# A minibinder at a mixed surface of glutathione transferase omega-2

A surface that mixes aromatic and aliphatic side chains with charged and polar groups poses a problem of balance. Burying the nonpolar parts is generally favorable, but each polar group that loses its water needs a new partner. The target here has such a surface: it is the GST C-terminal domain of the probable glutathione transferase omega-2 from Caenorhabditis briggsae. Nothing is measured in a lab; structures and outcomes alike are computed predictions.

Target sequence: DPYEKVQQKLLLERLAAVAPAFYAAAQAANNPEGRDEKYAALVKAFEDAEKLLTGDFFSGKAKPGFADYLIFPNYQRVFWLSHILPNSPFSSESFPGPNFPKLAKWYRTLDSIPEVAAASQPTEMGVGF

Starting binder, 93 residues: SLEFSEEELEIFKKAEEIGKKDEDAKKWLDYLKALIKALREGKSPEEVKKIYDELINVEYVMALSDALNNAQLRALVKIFKKLSKAVKKKLAQ

Predicted complex (target, then binder):
């Protein structure tokens, strides 16, 4: 369905903010004076992604779709690496954190799919992490 | 005291392989080995903290993580949790 493909591409563009926010936080992580602002921006990016997840999947359907499969490897790495930032605002107890219950369920569901887990190998989108 | 699973030990081997081509990944491995040695030898809290501060440089961690699959990334995080706990215990004395 061409309309659904366009909607999924637009959603992917909106979801793409998490990676640059993480990179900025990671670059600031060794400078205590500047990192709180970057960490807050990263938390905001997670919050925005949480709001965009209106159902079980970014596809808006009962099964993962185009956006879910493309963004998962990048989000997985960001979620994991965000927990090991110095003085990280994230907790591994409710991965990616207790304030992101929808993303946590989404992550666990997709992580249980062997093909998705294997696809977390480096790609063009994941190389910078 | 500081023990690592087979899965975690494979991360050390993977880091050695990656470090042959990537200077930041090699630095991570070098600081990891130095930290483990310092903890096992009972070095001072000051020496341990200095090494730990170098190890947690996210640029080194990111260089390593680029080459890891999901299971390997989980093992890396478990390693960090173990190291962070050991360092916190040392510094709390």
């Amino acid at each position: 369905d061409p309309y659904e493909k366009v909607q999924q591409k637009l959603l992917l563009e909106r979801l793409a903010a998490v990676a640059p926010a993480f990179y900025a936080a990671a670059q600031a992580a060794n400078n205590p004076e500047g990192r709180d602002e970057k960490y807050a921006a990263l938390v905001k990016a997670f919050e925005d992604a949480e709001k965009l997840l209106t159902g079980d999947f970014f596809s808006g359907k009962a099964k993962p779709g185009f956006a879910d499969y493309l963004i998962f490897p990048n989000y997985q790495r960001v979620f994991w690496l965000s927990h090991i930032l110095p003085n990280s605002p994230f907790s591994s107890e409710s991965f990616p954190g207790p304030n992101f219950p929808k993303l946590a369920k989404w992550y666990r569901t997709l992580d249980s799919i062997p093909e998705v887990a294997a696809a977390s190998q480096p790609t063009e989108m994941g190389v910078g992490f | 005291s500081l023990e690592f699973s087979e899965e975690e030990l494979e991360i050390f081997k993977k880091a050695e392989e990656i470090g042959k081509k990537d200077e930041d990944a090699k630095k991570w491995l070098d600081y990891l080995k130095a930290l483990i040695k310092a903890l096992r030898e009972g070095k001072s809290p000051e020496e341990v903290k200095k090494i730990y501060d170098e190890l947690i440089n996210v640029e080194y961690v990111m260089a390593l993580s680029d080459a890891l699959n999901n299971a390997q990334l989980r093992a890396l995080v478990k390693i960090f949790k173990k190291l962070s706990k050991a360092v916190k215990k040392k510094l709390a004395q």

The binder meets the target through helices 4 and 5, the loop between them, and the end of helix 3. Each mutant is made from the best design so far, called the incumbent, and compared with it. Mutations always refer to the binder.

## Helix 4 and the adjoining loop

M62I changes a helix 4 methionine that rests against the target's Phe22 and Tyr23. According to the prediction, it makes the binder about as good at holding the target as before, and the starting design remains the incumbent. The binder shifts position, and Ile62 only grazes target Ala26. The methionine's contacts with the two rings seem dispensable in this setting.

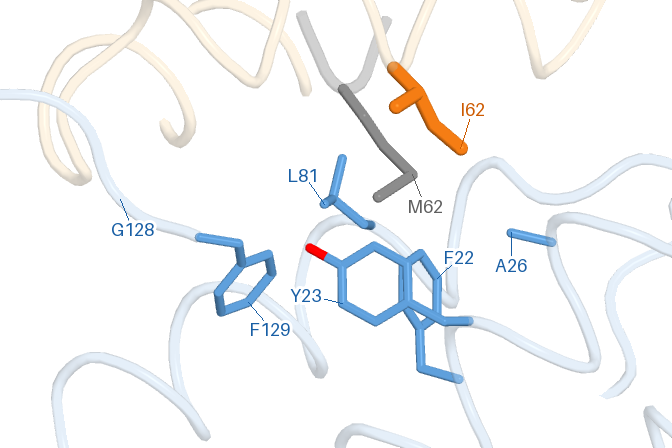
M62I near target Phe22, Tyr23 and Ala26, with the old side chain in gray, the new one in orange and target residues in blue. Each close-up shows one of several predicted models, with close polar atoms joined by dashes; the text follows the consensus of the predictions, so the two can differ.

D66F+L68E+K81R alters Asp66 in helix 4 and Lys81 in helix 5, neither in lasting contact with the target, along with loop residue Leu68, whose backbone hydrogen-bonds to target Arg77. Following these mutations, predicted binding is reduced. The mutant cannot be placed reliably on the target. Glutamate may unsettle the loop, but its effect cannot be separated from those of the other two mutations.

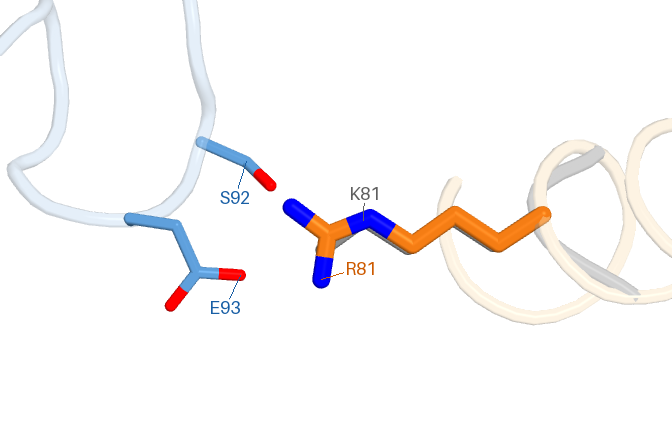
K81R beside target Ser92 and Glu93.

V61E puts a carboxylate in helix 4, where valine lies against target Ile84. With V61E applied, binding is expected to weaken. No dependable arrangement of the complex emerges. A likely reason is the cost of stripping water from a charge beside a hydrocarbon side chain that offers it no partner.

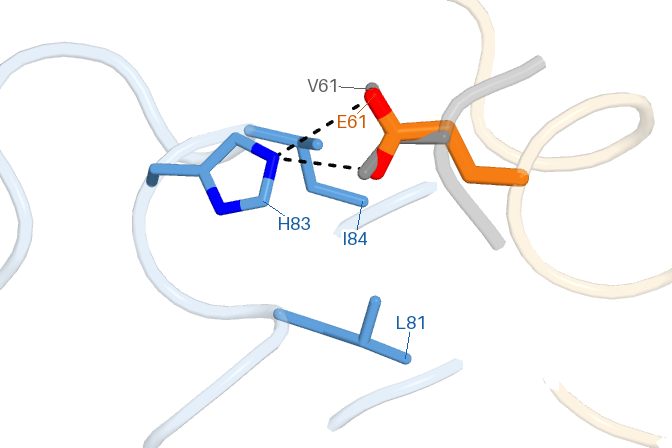
V61E with target Leu81, His83 and Ile84.

## Helix 5 and its neighbors across the loop

A71I enlarges a helix 5 alanine that has no consistent target contact. Introduced into this binder, it is a predicted improvement, and the mutant becomes the incumbent. Ile71 brushes target Ala117, Ala118 and Ser120, the binder settles differently, and its Asn70 gains a hydrogen bond to the backbone of target Pro73. Since the isoleucine's own contacts are light, the benefit may come from this reseating.

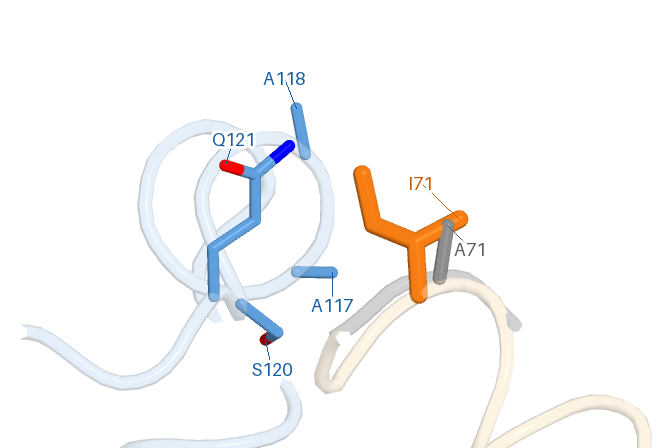
A71I near target Ala117, Ala118, Ser120 and Gln121.

V58K+S65Y+L68E changes two helix 4 positions and the loop. Val58 touches target Ala26 and Ala29, Ser65 touches target Leu81, and the backbones of Ser65 and Leu68 both hydrogen-bond to target Arg77. Following these mutations, the target is expected to be bound far less well than by the incumbent. There is no trustworthy complex to inspect. Charge at a nonpolar contact, crowding by tyrosine and a disturbed loop are all plausible causes.

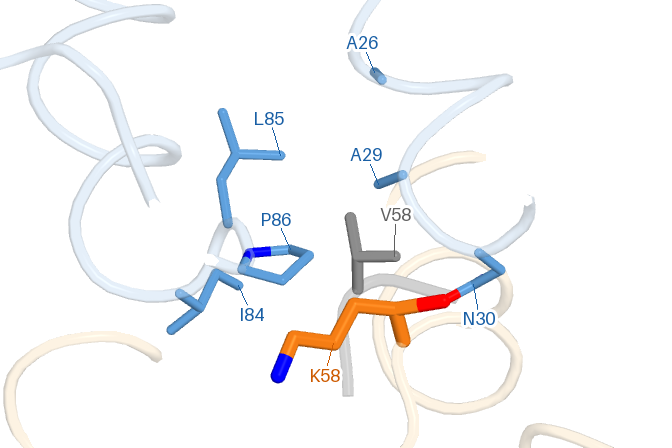
V58K among target Ala26, Ala29, Asn30 and Leu85.

L73M replaces a branched helix 5 side chain, nestled against target Arg77 and Trp80, with a longer, more flexible one. According to the prediction, it makes the binder worse at holding the target. Met73 keeps both neighbors and reaches target Leu81. However, binder Val58 loses target Ala29, binder Met62 loses target Leu81, and binder Asn70 loses its bond to target Pro73. In this background, accommodating methionine appears to cost more elsewhere than it gains locally.

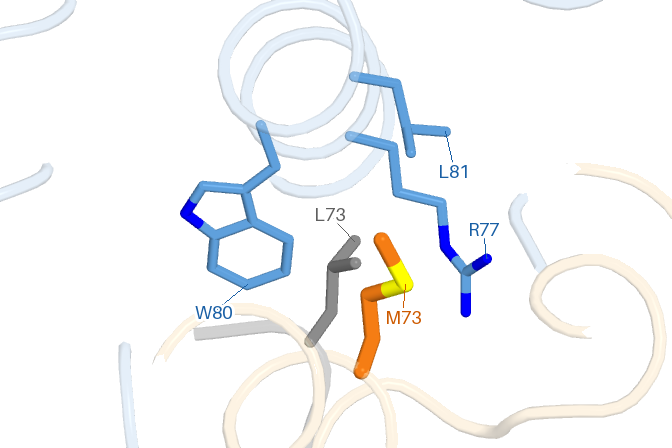
L73M against target Arg77, Trp80 and Leu81.

N70Q adds a methylene at the start of helix 5. Asn70 hydrogen-bonds to the target's Gln76, Arg77 and Pro73 backbone, pairs backbone to backbone with its Ser120, and lies against its Ser120 and Pro122. Following N70Q, computed binding is greatly reduced. The binder finds no convincing position. Because the amide is retained, the likely problem is reach: the longer side chain would carry it past its partners.

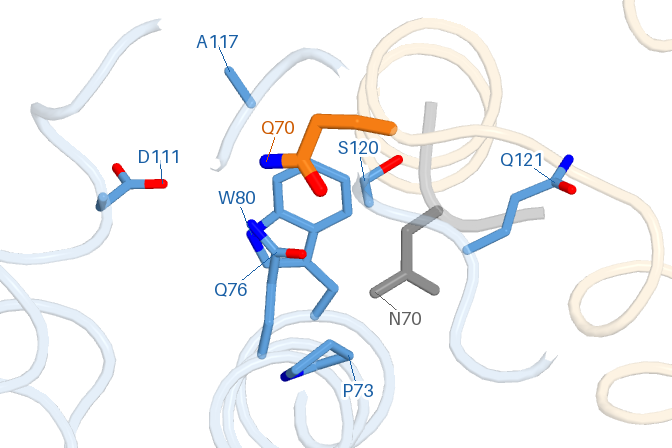
N70Q amid target Pro73, Gln76, Trp80 and Ser120.

L73F brings an aromatic ring to where leucine meets target Arg77 and Trp80. With L73F applied, predicted binding is roughly maintained, and the incumbent stays. Phe73 adds target Gln76 as the binder moves. Binder Asn70 trades its bonds to target Pro73 and Gln76 for one to the backbone of target Val116, while the backbone of binder Asn69 picks up target Arg77. These and other gains and losses may cancel.

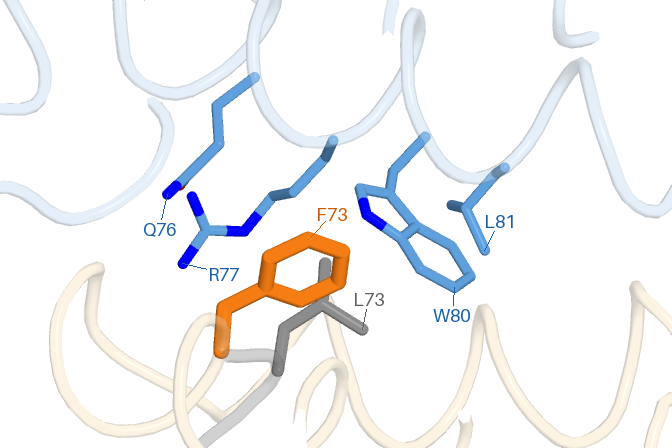
L73F with target Gln76, Arg77, Trp80 and Leu81.

N70W substitutes an indole for the asparagine that links to target Pro73, Gln76, Arg77 and Ser120. Introduced into this binder, it is a large setback for modelled binding. The placement on the target becomes uncertain. Tryptophan is probably too bulky for this polar junction and, like glutamine, unable to reproduce asparagine's hydrogen-bond geometry.

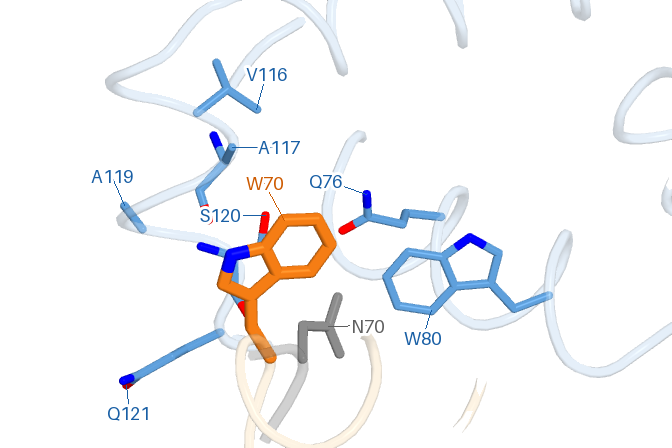
N70W near target Gln76, Trp80, Ala117 and Ser120.

F80M changes a phenylalanine farther along helix 5 that makes no persistent target contact in the incumbent. Following F80M, the target is predicted to be bound better, and the mutation is carried forward with A71I. Met80 lies against target Ile84, as binder Val77 now does too. The backbone of binder Val58 gains a hydrogen bond to target Asn30, and binder Asn69 meets target Pro122. A flexible nonpolar chain may fit this spot more easily than a rigid ring.

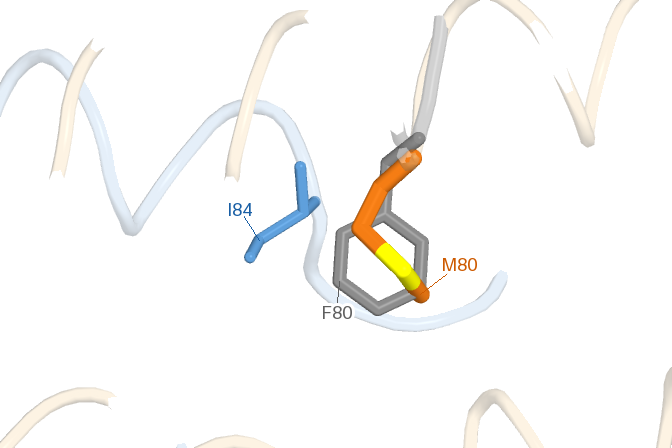
F80M beside target Ile84.

## Helix 4 and the flanking helices

M62V+D66Y+A67M lies wholly in helix 4. Met62 contacts target Phe22 and Leu81, Asp66 skims target Met125, and Ala67 has no regular partner. According to the prediction, the combination makes the binder worse at holding the target. Tyr66 reaches target Arg77, Gly126 and Val127, but Val62 keeps only a faint touch on its neighbors and Met67 stays unengaged. The binder shifts, losing the recently gained links from its Val58 and Asn69. The tyrosine's new contacts apparently do not compensate, though no single mutation can be blamed.

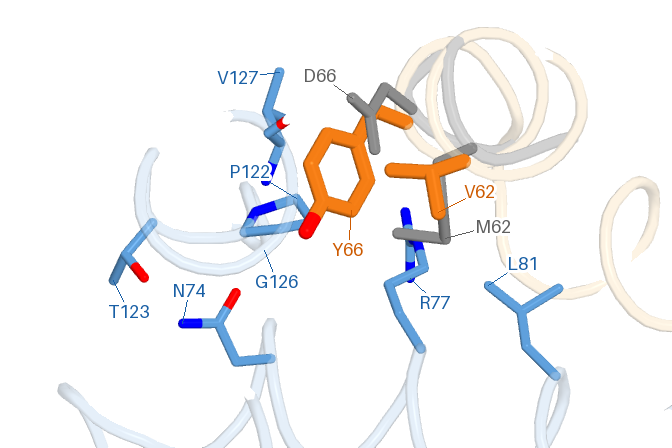
D66Y+M62V with target Arg77, Leu81, Gly126 and Val127.

I56V+V58Y+V61W spans the end of helix 3 and the start of helix 4. Ile56 rests on target Pro86, and Val61 only just reaches target Ile84. Val58 meets the target's Ala26, Ala29 and Pro86 and hydrogen-bonds through its backbone to target Asn30. Following these mutations, predicted binding is enhanced, and all three enter the incumbent.

Trp61 spreads across target Phe22, Leu81, Ile84 and Leu85, Tyr58 lies along target Ala26 and Gln27, and Val56 grazes target Asn30. Binder Met62 gains target Tyr23, while binder Leu73 loses target Trp80. Broader burial of nonpolar surface by the rings is a reasonable explanation, but the result belongs to the set.

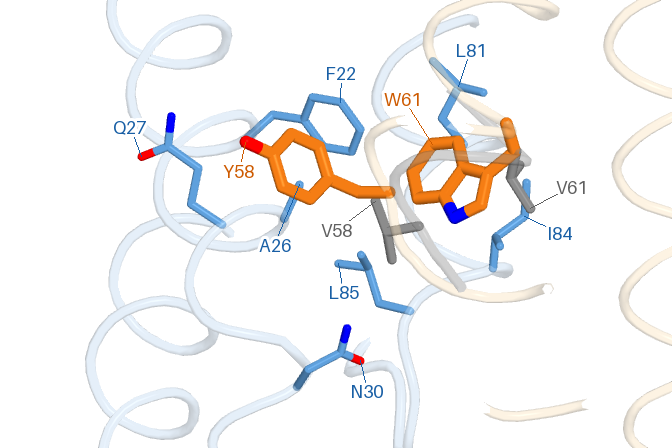
V58Y+V61W against target Phe22, Ala26, Gln27, Leu81, Ile84 and Leu85.

L73W enlarges the helix 5 leucine that now sits against target Arg77 and Leu81. With L73W applied, binding is expected to fall sharply. No well-defined complex is obtained. Phenylalanine is tolerated here in an earlier background, so the larger indole may simply exceed the available room.

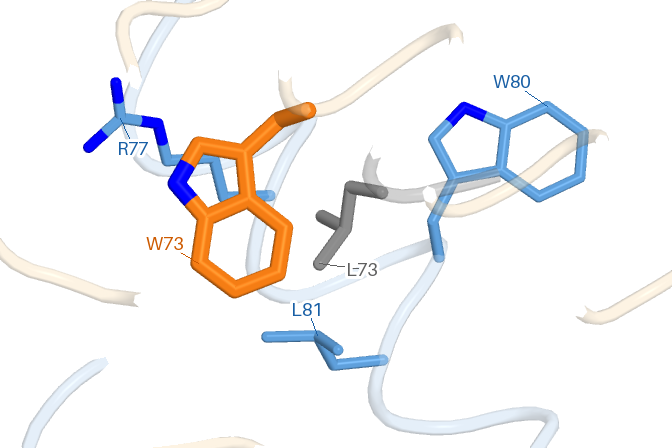
L73W near target Arg77, Trp80 and Leu81.

Y58L removes the helix 4 ring that covers target Ala26 and Gln27. Introduced into this binder, it is a major predicted setback. Leu58 touches target Ala26 and Ala29 but misses Gln27, and binder Trp61 loses target Phe22, although binder Asn70 and Leu73 gain contacts. This single change shows that the incumbent depends on Tyr58, perhaps because its long, flat side chain covers a stretch of the target helix that leucine cannot.

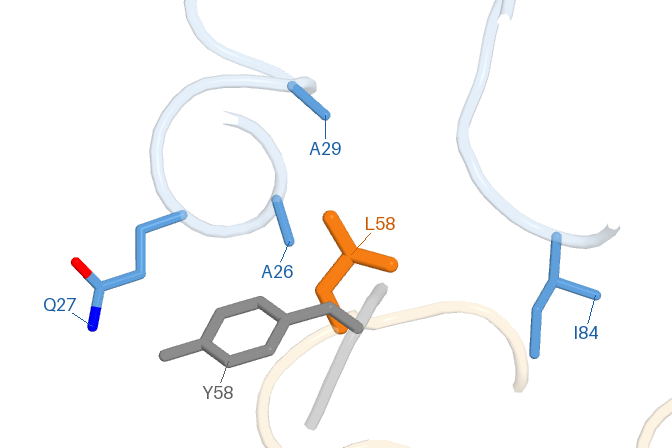
Y58L with target Ala26, Gln27, Ala29 and Ile84.

W61Y puts a smaller aromatic where tryptophan spans target Phe22, Leu81, Ile84 and Leu85. Following W61Y, the target is predicted to be bound about as well as by the incumbent, which keeps Trp61. Tyr61 retains target Leu81 and Ile84, and binder Leu73 recovers target Trp80. A ring over those two aliphatic residues seems sufficient. This also suggests that the lost contact with target Phe22 is not the main fault in Y58L.

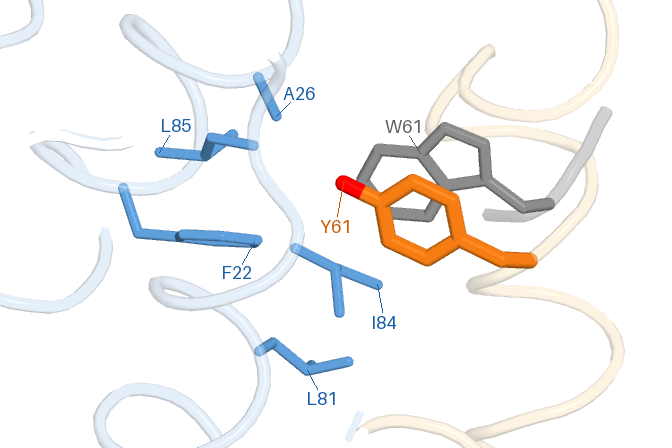
W61Y among target Phe22, Leu81, Ile84 and Leu85.

V56P changes the helix 3 valine that lightly touches target Asn30. According to the prediction, it makes the binder much worse at holding the target. Pro56 makes the same light touch, so its own contact does not explain the result. The binder shifts, gaining some contacts while its Met62 leaves target Phe22 and its Val77 leaves target Ile84. Proline restricts the backbone and lacks an amide hydrogen, so it may distort the approach to helix 4.

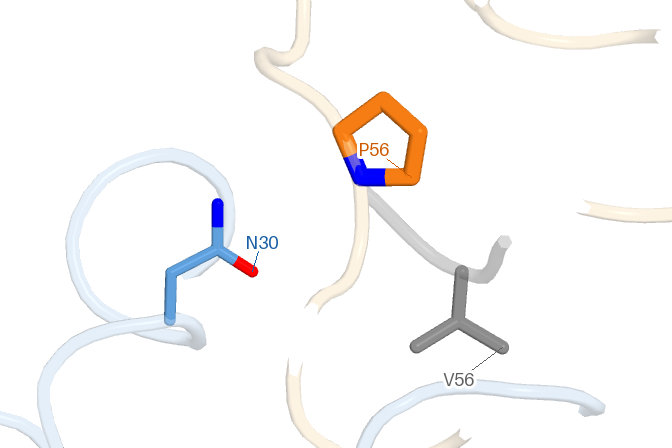
V56P beside target Asn30.

## Around target Gln76 and Arg77

N70R places a long cation at the start of helix 5, where the incumbent's asparagine hydrogen-bonds to the backbone of target Ser120. Following N70R, modelled binding is reduced. Arg70 forms a salt bridge with target Asp111 and lies against target Gln76, Ala117 and Ser120. Target Arg77 gains a salt bridge to binder Asp66 but loses its hydrogen bond to the backbone of binder Leu68. The new charge pairs seem a poor substitute for the close fit that asparagine allows.

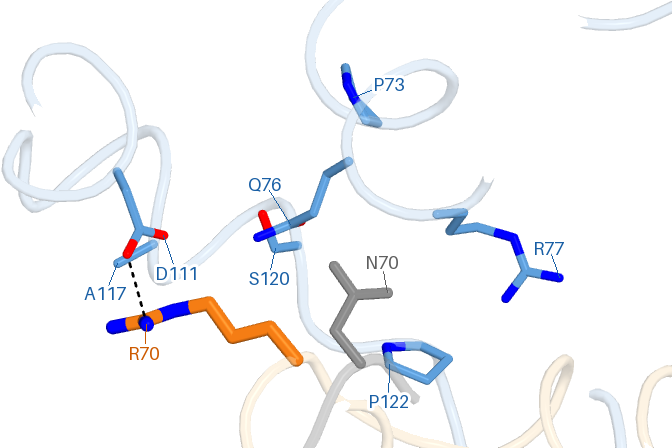
N70R with target Gln76, Arg77, Asp111, Ala117 and Ser120.

L73M now enters a binder carrying F80M and I56V+V58Y+V61W, in which Leu73 touches target Arg77 and Leu81. With L73M applied, predicted binding is enhanced, and the mutant becomes the incumbent. Met73 contacts target Gln76, Arg77, Trp80 and Leu81. Binder Val77 gains target Leu81, and binder Lys78 gains target Trp80. The losses that accompany this mutation in the earlier background are absent, possibly because the intervening changes seat the binder so that methionine fits without displacing its neighbors.

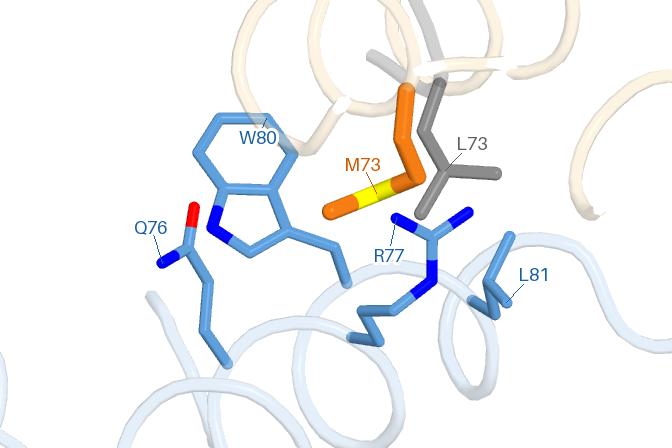
L73M against target Gln76, Arg77, Trp80 and Leu81.

S65A removes the hydroxyl from a helix 4 serine that hydrogen-bonds to target Arg77 through both side chain and backbone. Introduced into this binder, it is a severe setback for predicted binding. Ala65 keeps only the backbone bond, and binder Lys81 no longer rests on target Ser92. The hydroxyl probably helps to orient the target's guanidinium group and to replace the water it loses in the complex.

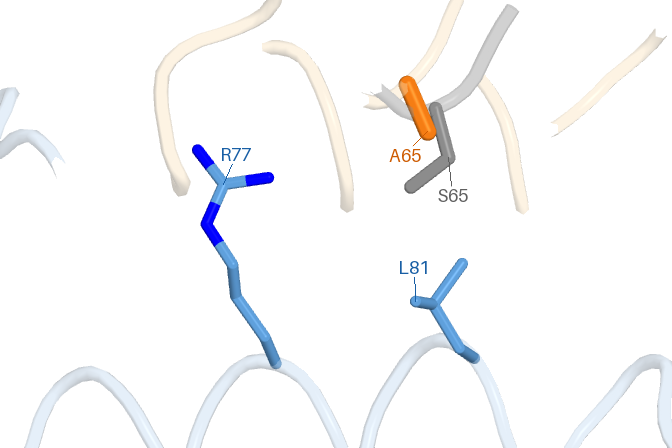
S65A near target Arg77 and Leu81.

## The whole interface

The best design overall carries I56V+V58Y+V61W+A71I+L73M+F80M. It is predicted to bind far better than the starting design, and its interface is modelled with confidence.

Final binder: SLEFSEEELEIFKKAEEIGKKDEDAKKWLDYLKALIKALREGKSPEEVKKIYDELVNYEYWMALSDALNNIQMRALVKIMKKLSKAVKKKLAQ

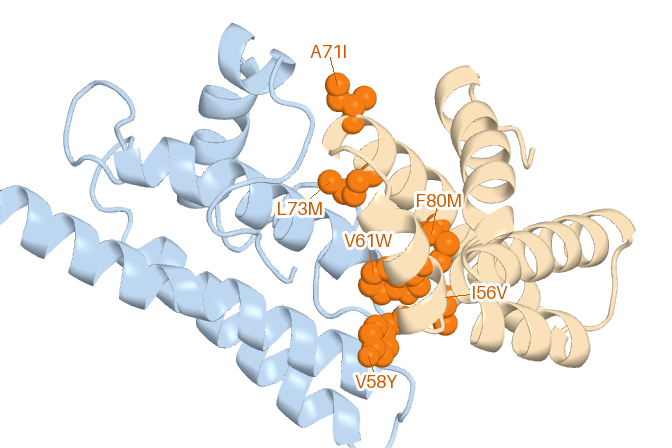
The final complex, with the target in pale blue, the binder in pale orange and side chains that differ from the start as orange spheres.

The predictions favor a binder with small polar side chains at the center of the interface. Its Ser65, Asn70 and Leu68 backbone hydrogen-bond to target Arg77, and Asn70 also ties into the target backbone at Pro73 and Ser120. Nearby, binder Arg74 pairs with target Asp111, though no mutant tests that contact.

Around this center, the predictions favor aromatic rings on helix 4: tyrosine at 58 over target Ala26 and Gln27, and tryptophan or tyrosine at 61 over target Leu81 and Ile84. On helix 5 they favor medium-sized nonpolar side chains, with isoleucine at 71 and methionine at 80 beside target Ile84. Methionine at 73, against target Arg77 and Trp80, is favored only in the later background, so a verdict at that position depends on the rest of the interface.

The changes to avoid, by the same predictions, are a larger residue at binder position 70, loss of the hydroxyl at 65, leucine in place of tyrosine at 58, glutamate at 61, tryptophan at 73 and proline at 56. An added contact, even a salt bridge, has to be weighed against whatever it displaces.